The target is ribosome hibernation promoting factor: MQIEVHGQNIEVTDALRSYVEEKMTRLGRHGTRGELRVQLRVDKPDHRAEGNLKLPGGDYHADASAQTMYAAIDLLVDKLDRLLIKHKEKLTDHRRGDNPTRDGTFG

The starting binder is a nanobody: QVQLQESGGGLVQAGGSLRLSCAASGYNFSDYVMAWYRQAPGKEREFVAAILPNGFPFYADSVKGRFTISRDNAKNTVYLQMNSLKPEDTAVYYCAAENDEYPGEEYYWGQGTQVTVSS

Structure prediction before any mutation:
Amino acid sequence: MQIEVHGQNIEVTDALRSYVEEKMTRLGRHGTRGELRVQLRVDKPDHRAEGNLKLPGGDYHADASAQTMYAAIDLLVDKLDRLLIKHKEKLTDHRRGDNPTRDGTFG
Amino acid sequence: QVQLQESGGGLVQAGGSLRLSCAASGYNFSDYVMAWYRQAPGKEREFVAAILPNGFPFYADSVKGRFTISRDNAKNTVYLQMNSLKPEDTAVYYCAAENDEYPGEEYYWGQGTQVTVSS
Repeated sequence: MQIEVHGQNIEVTDALRSYVEEKMTRLGRHGTRGELRVQLRVDKPDHRAEGNLKLPGGDYHADASAQTMYAAIDLLVDKLDRLLIKHKEKLTDHRRGDNPTRDGTFG
Repeated sequence: QVQLQESGGGLVQAGGSLRLSCAASGYNFSDYVMAWYRQAPGKEREFVAAILPNGFPFYADSVKGRFTISRDNAKNTVYLQMNSLKPEDTAVYYCAAENDEYPGEEYYWGQGTQVTVSS
């Protein structure tokens, strides 16, 4: 999983970046390939973390807000983890779909 | 508002241990994310470890398994236990505190303490 972290109206410190990377490690433990872009912003009193997840076979979006940025990141990670699990399940079920490029007449 | 003072730096042999302390003064220490950074000569300041108000620690890859960050909110102090020290750990170590209301915009910094690891 390749991860980019950007601040919309804040400076992303090395601590914030390291925390995002630490928490997002569990998203990659299942070998899923993809790109994750995280946007961080503060609109007092809210701290918002927004994620755009680009995977083979689908793009996903999630966001979370909390009273601290680190808590917002925790909530975002939970949402992204659930989306990733559903994505993997969707790919398994989708293999039974009607797909012309998978015509069995191919030797 | 928050003032930070590091202590515990010094000269130590490779493979040895050292414990850094950072005393904070100011209100609501227990609400701050506390961190350690370090800067070696000719290099940029780099993140070492941080600990959230709830006690969750996290580390740079280069120090995982060797360093342990902890906090004592009753004493307004954060610690960095540094084990299995290497010459590469030689740097000025800085304590930092992140303001809850302005993450990424307001950091309070200490003056730094020198750690020198000799072979």

The site includes the target's helical residues from Asp14 to Lys23, along with Met69 and Tyr70, strand residues Val42 and His47, and nearby loops. Both chains are numbered sequentially, without an antibody scheme, and every substitution is in the binder. All structures and outcomes are model predictions, so experiments might show something different.

## Glutamine at 100

In CDR3, Asp100 touches target Thr68 and makes a backbone hydrogen bond with target His47. Where does p.Asp100Gln stand against the start?

It is ahead in predicted binding and becomes the current lead. Gln100 keeps only the Thr68 contact, and binder Tyr107 loses its hydrogen bond to target Thr13, so the contacts leave the gain unexplained.

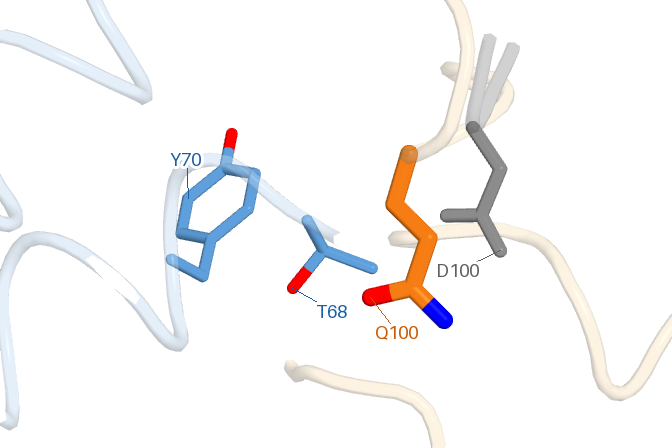
Substitution p.Asp100Gln beside target Thr68 and Tyr70, with the old side chain gray, the new one orange and target residues blue. Dashes in these pictures mark polar contacts in a single prediction; only those that persist from model to model count as bonds in the text.

## Tyrosine at 101

Binder Glu101 makes a backbone hydrogen bond with target His47. Does p.Glu101Tyr hold the target as well?

Yes, and far better in the prediction, making it the current lead. Tyr101 keeps that bond and rests against target Thr68, while binder Tyr37 gains a hydrogen bond to target Ala15's backbone. The ring probably helps by burying more surface.

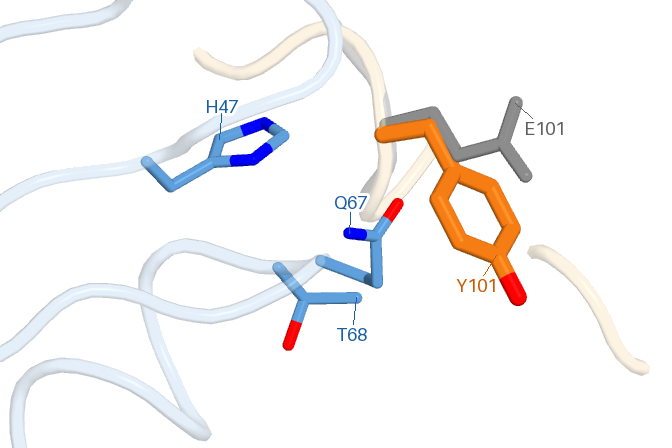
Substitution p.Glu101Tyr with target His47, Gln67 and Thr68.

## Methionine at 102

Binder Tyr102 lies against target Lys44. Does p.Tyr102Met make a better or worse binder?

Neither: predicted binding is comparable, and the lead stays. Met102 finds no lasting partner and binder Pro103 leaves target Val42, suggesting both contacts are dispensable.

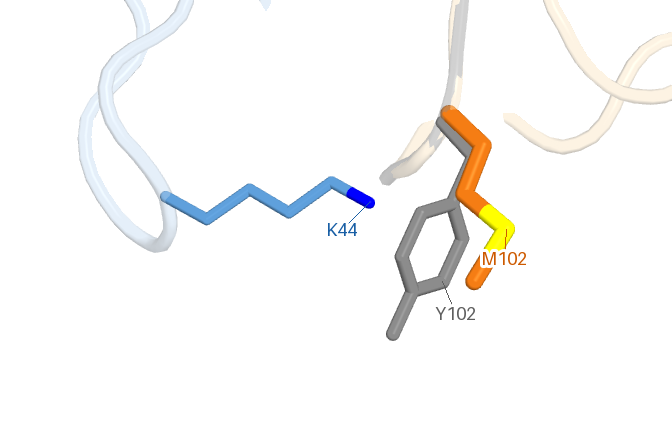
Substitution p.Tyr102Met with target Lys44.

## Isoleucine at 101

Binder Tyr101 meets target His47 and Thr68. Is it true that p.Tyr101Ile boosts affinity?

No, predicted affinity falls, and tyrosine stays. Ile101 keeps the backbone bond but loses Thr68, although binder Gln100 gains target Tyr70. The shorter, branched side chain probably cannot cover what the ring does.

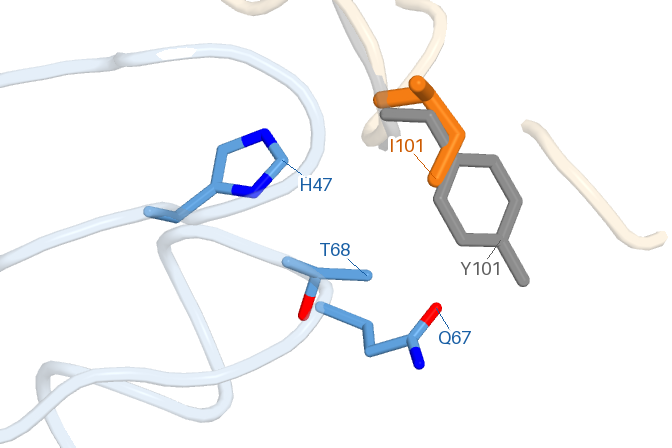
Substitution p.Tyr101Ile with target His47, Gln67 and Thr68.

## Aspartate at 102

Does p.Tyr102Asp, replacing the ring beside target Lys44, help or hurt?

It is predicted to do neither and is set aside. Asp102 forms a salt bridge with Lys44 while binder Glu105 loses its own, so one charge pair apparently replaces another.

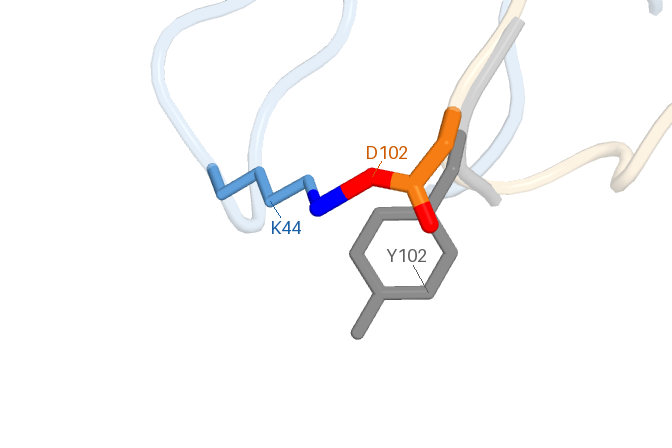
Substitution p.Tyr102Asp with target Lys44.

## Arginine at 107

CDR3's Tyr107 only grazes target Thr13. How does binding shift, if at all, with p.Tyr107Arg?

Modelled binding does not shift, so the lead stands. Arg107 contacts Thr13 and forms a salt bridge with target Glu11, perhaps offset by the loss of binder Tyr37's bond to target Ala15.

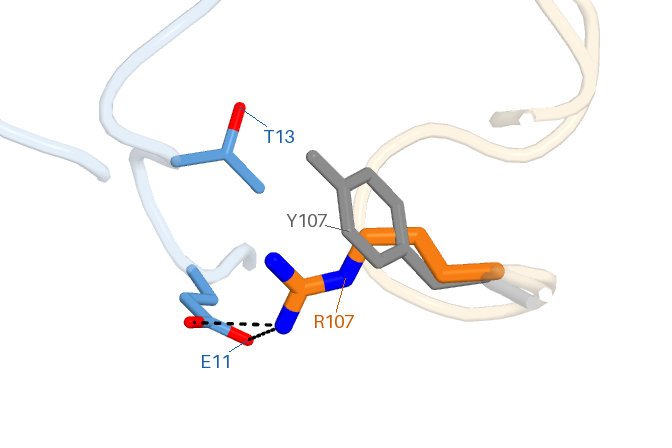
Substitution p.Tyr107Arg with target Glu11 and Thr13.

## Leucine at 103

CDR3's Pro103 sits against target Val42 and His47. Where does p.Pro103Leu stand relative to the current lead?

The candidate is level in predicted binding and is not kept. Leu103 meets target Met69 instead, and binder Tyr59 gains a backbone hydrogen bond with target Ser18. Binder Tyr37 loses target Asp14 and Ala15, and binder Tyr101 loses its backbone bond, so the changes may cancel.

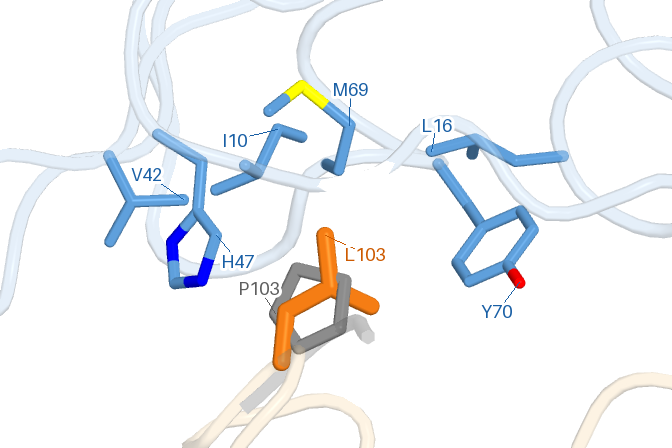
Substitution p.Pro103Leu with target residues including Val42, His47 and Met69.

## Tryptophan at 33

In CDR1, Val33 touches target Tyr70. Does p.Val33Trp hold on as well?

No, its predicted hold is far weaker, and valine stays. Trp33 contacts target Ala15 and Tyr70, hydrogen-bonding to the latter, and binder Pro103 reaches target Met69. However, binder Glu98 loses its bond to Tyr70, suggesting the bulky ring disrupts a better arrangement.

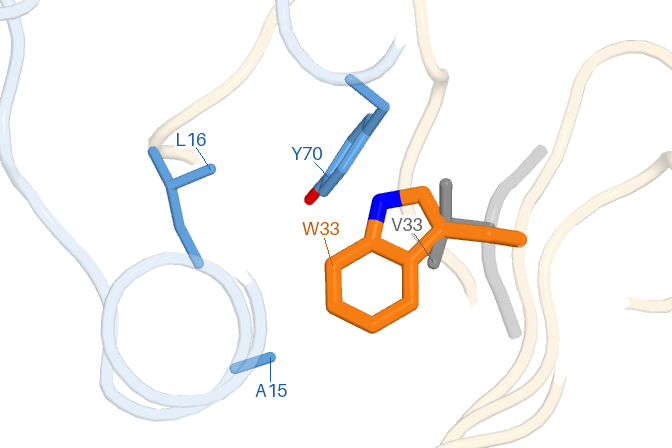
Substitution p.Val33Trp with target Ala15, Leu16 and Tyr70.

## Positions 58 and 102

CDR2's Phe58 covers target Ala15, Ser18 and Tyr19, while binder Tyr102 touches target Lys44. Do p.Phe58Leu and p.Tyr102Arg together make a better or worse binder?

The prediction is a better binder, and both enter the current lead. Leu58 adds target Glu22, possibly fitting the helix better, while Arg102 sits near the similarly charged Lys44. Binder Tyr37 switches its hydrogen bond from target Ala15 to Asp14, and binder Gln100 gains target Tyr70. Binder Phe47 leaves Ala15, and binder Lys64 loses its salt bridge with Glu22. This candidate alone cannot apportion the credit.

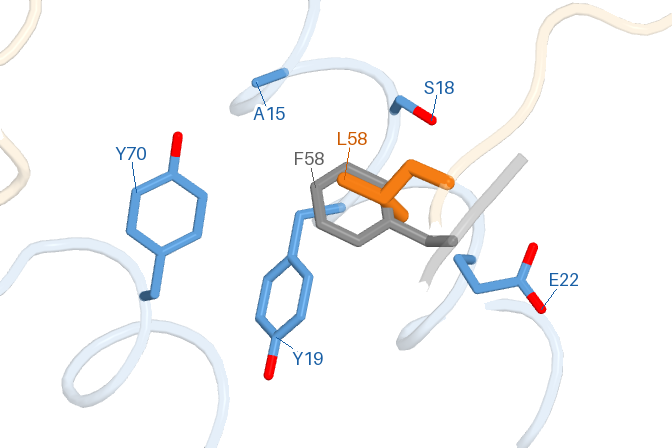
Substitution p.Phe58Leu with target Ala15, Ser18, Tyr19, Glu22 and Tyr70.

## Isoleucine at 58

Binder Leu58 spans target Ala15, Ser18, Tyr19 and Glu22. Is it true that p.Leu58Ile raises affinity?

No, computed affinity drops, and leucine stays. Ile58 reaches only Ser18 and Tyr19, so branching nearer the backbone seems to suit this helix less well.

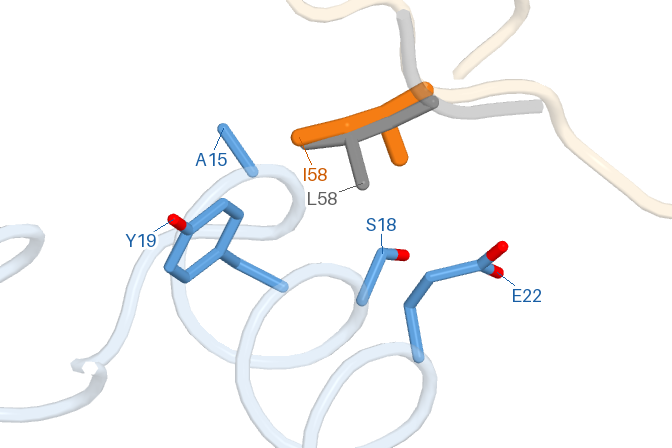
Substitution p.Leu58Ile with target Ala15, Ser18, Tyr19 and Glu22.

## Positions 56 and 98

CDR2's Phe56 covers target Tyr19, Glu22 and Lys23, and CDR3's Glu98 hydrogen-bonds to target Thr13 and Tyr70. Do p.Phe56Ser and p.Glu98Ser together help or hurt?

They greatly hurt predicted binding and are dropped. Neither serine stays in contact, probably because both are too short. Binder Glu105 also loses target Lys44, while binder Pro103 gains target Met69. Each substitution's share is unknown.

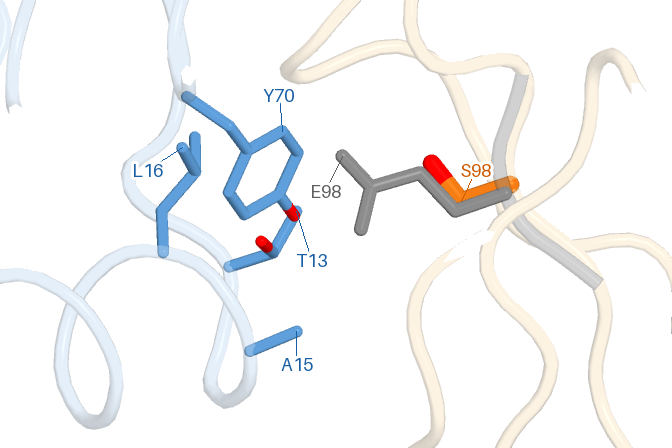
Substitution p.Glu98Ser with target Thr13, Ala15, Leu16 and Tyr70.

## Aspartate at 56

How does binding shift, if at all, when p.Phe56Asp replaces the ring over target Tyr19, Glu22 and Lys23?

It shifts downward in the model, so phenylalanine stays. Asp56 merely brushes Tyr19, and binder Gln100 loses target Tyr70, although binder Lys64 regains Glu22. A small acid probably cannot replace the ring's nonpolar cover.

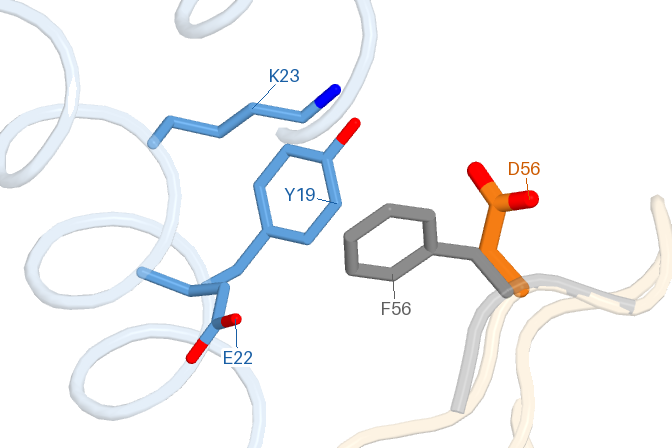
Substitution p.Phe56Asp with target Tyr19, Glu22 and Lys23.

## Alanine at 104

CDR3's Gly104 skims target Glu11 and Thr13. Where does p.Gly104Ala stand?

Its predicted binding is level with the current lead, which remains. Ala104 settles against Glu11 while binder Pro103 loses target Val42. There appears to be room for a methyl group but little reward.

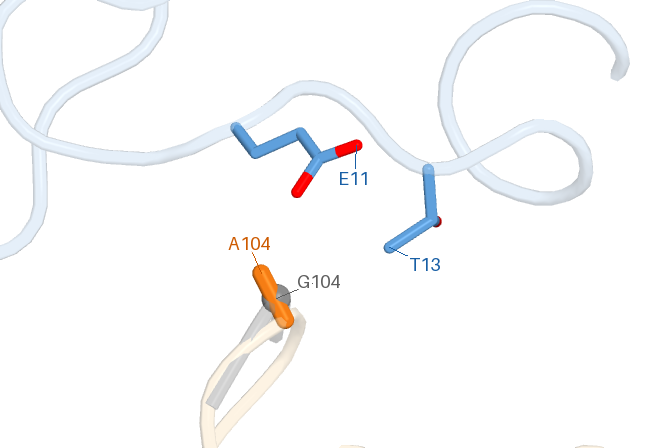
Substitution p.Gly104Ala with target Glu11 and Thr13.

## Positions 52 and 56

CDR2's Leu52 touches target Tyr19 and Tyr70, and binder Phe56 covers target Tyr19, Glu22 and Lys23. Is the hold as good with p.Leu52Ile and p.Phe56Leu?

No, it is predicted to weaken, and neither is kept. Ile52 retains both tyrosines, Leu56 retains only Tyr19, and binder Glu98 loses its Tyr70 bond. Either substitution could be responsible.

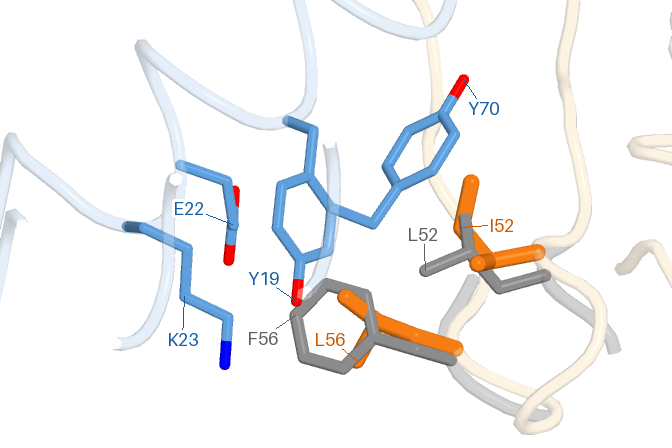
Substitutions p.Leu52Ile and p.Phe56Leu with target Tyr19, Glu22, Lys23 and Tyr70.

## Positions 58 and 101

Binder Leu58 lies along the target helix from Ala15 to Glu22, and binder Tyr101 now meets target His47, Gln67 and Thr68. Do p.Leu58Gly and p.Tyr101Phe make a better or worse binder?

The prediction is a far worse binder, so the lead stands. Gly58 only grazes target Ser18, and Phe101 loses Gln67. Binder Ala50 gains Ala15, but binder Glu98 loses its bond to target Tyr70 and binder Pro103 leaves target Val42. A gap over the helix is a plausible cause, though the missing hydroxyl may also matter.

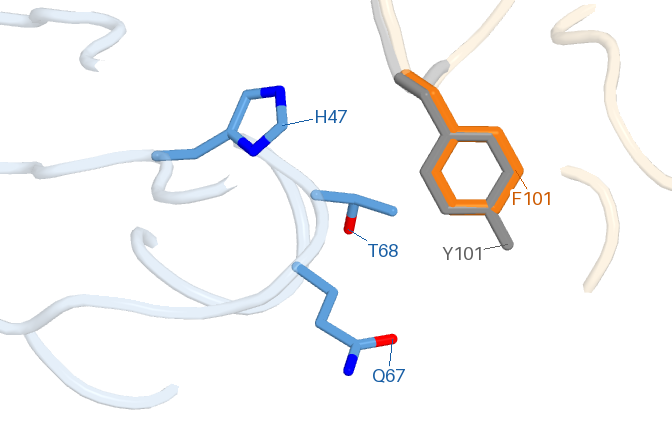
Substitution p.Tyr101Phe with target His47, Gln67 and Thr68.

## Tyrosine at 52

Binder Leu52 nestles against target Tyr19 and Tyr70. Is it true that p.Leu52Tyr boosts affinity?

No, predicted affinity falls sharply, and leucine stays. The modelled placement is too uncertain to read contacts from, so crowding by the larger ring is only a guess.

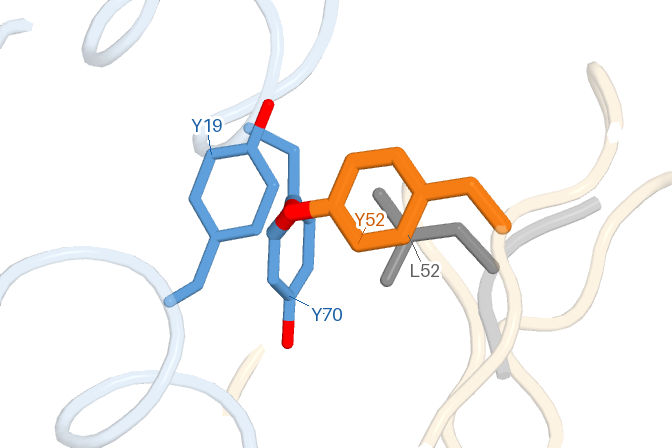
Substitution p.Leu52Tyr with target Tyr19 and Tyr70.

## Arginine at 98

Binder Glu98 hydrogen-bonds to target Thr13 and Tyr70. Does p.Glu98Arg help or hurt?

It hurts predicted binding badly and is dropped. Arg98 touches Thr13 but makes neither bond, probably because its side chain cannot accept hydrogen bonds from these hydroxyls. Binder Tyr101 and Glu105 also lose their links to target His47 and Lys44, respectively.

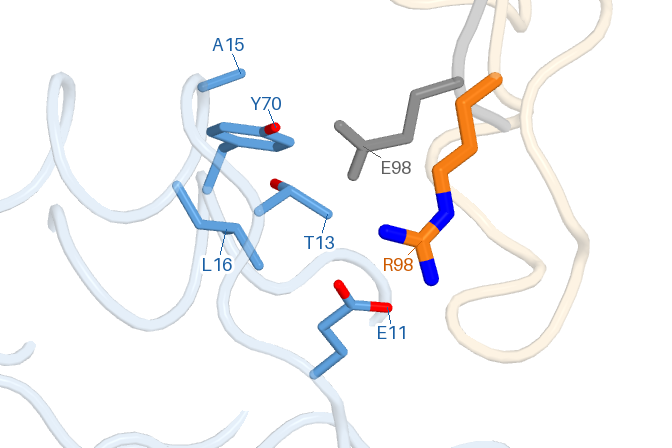
Substitution p.Glu98Arg with target residues including Thr13 and Tyr70.

## Positions 100 and 103

Binder Gln100 touches target Thr68 and Tyr70, and binder Pro103 touches target Leu16, Val42 and His47. How does binding shift, if at all, with p.Gln100Glu and p.Pro103Val?

No clear shift is predicted, and neither is kept. Glu100 retains both partners, while Val103 keeps only His47, adding a backbone hydrogen bond. Binder Phe47 gains target Ala15, binder Leu58 loses target Glu22, and target Thr13 passes from binder Glu98 to binder Tyr107. These trades may balance.

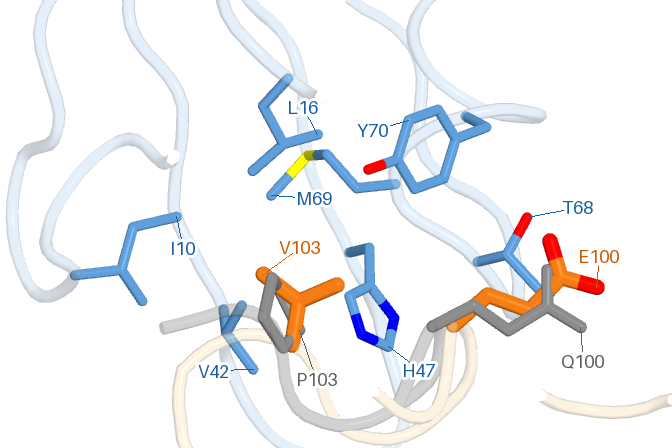
Substitutions p.Gln100Glu and p.Pro103Val with target residues including Val42, His47, Thr68 and Tyr70.

## Phenylalanine at 58

Binder Leu58 contacts target Ala15, Ser18, Tyr19 and Glu22. Where does p.Leu58Phe stand, with binder Arg102 retained?

It falls behind the current lead in predicted binding. Phe58 misses Glu22, and although binder Phe47 and Lys64 recover their earlier contacts, binder Tyr37, Glu98 and Gln100 each lose one. This isolates position 58, suggesting that leucine's fit contributes to the earlier paired gain.

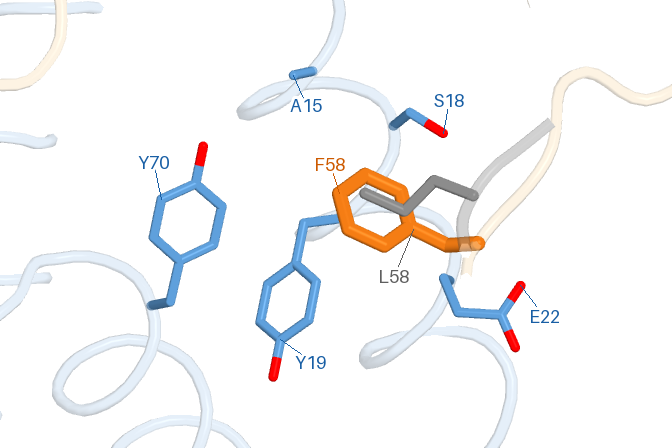
Substitution p.Leu58Phe with target Ala15, Ser18, Tyr19, Glu22 and Tyr70.

## What the predictions favor

The best candidate carries p.Phe58Leu, p.Asp100Gln, p.Glu101Tyr and p.Tyr102Arg. Its interface is confidently modelled, and its predicted binding is far better than the start's.

Its sequence is: QVQLQESGGGLVQAGGSLRLSCAASGYNFSDYVMAWYRQAPGKEREFVAAILPNGFPLYADSVKGRFTISRDNAKNTVYLQMNSLKPEDTAVYYCAAENQYRPGEEYYWGQGTQVTVSS

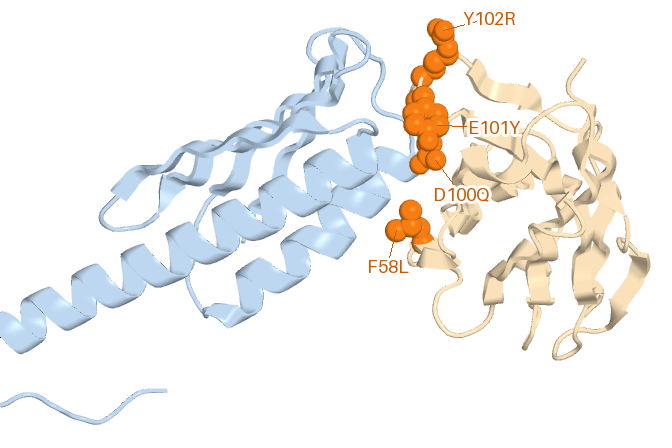
The final complex, with the target pale blue, the binder pale orange and side chains that differ from the start as orange spheres.

The predictions favor closely fitted nonpolar side chains over the target's Ala15 to Lys23 helix and Tyr70: binder Val33, Leu52, Phe56 and Leu58. In CDR3, they favor Glu98 to accept hydrogen bonds, particularly from target Tyr70, glutamine over aspartate at 100, and Tyr101 against target Thr68. Binder positions 102, 103, 104 and 107 tolerate the substitutions tried, and new salt bridges there bring no predicted gain.

They disfavor large rings at binder positions 33 and 52, a small acid at 56, isoleucine or phenylalanine at 58, arginine at 98 and isoleucine at 101.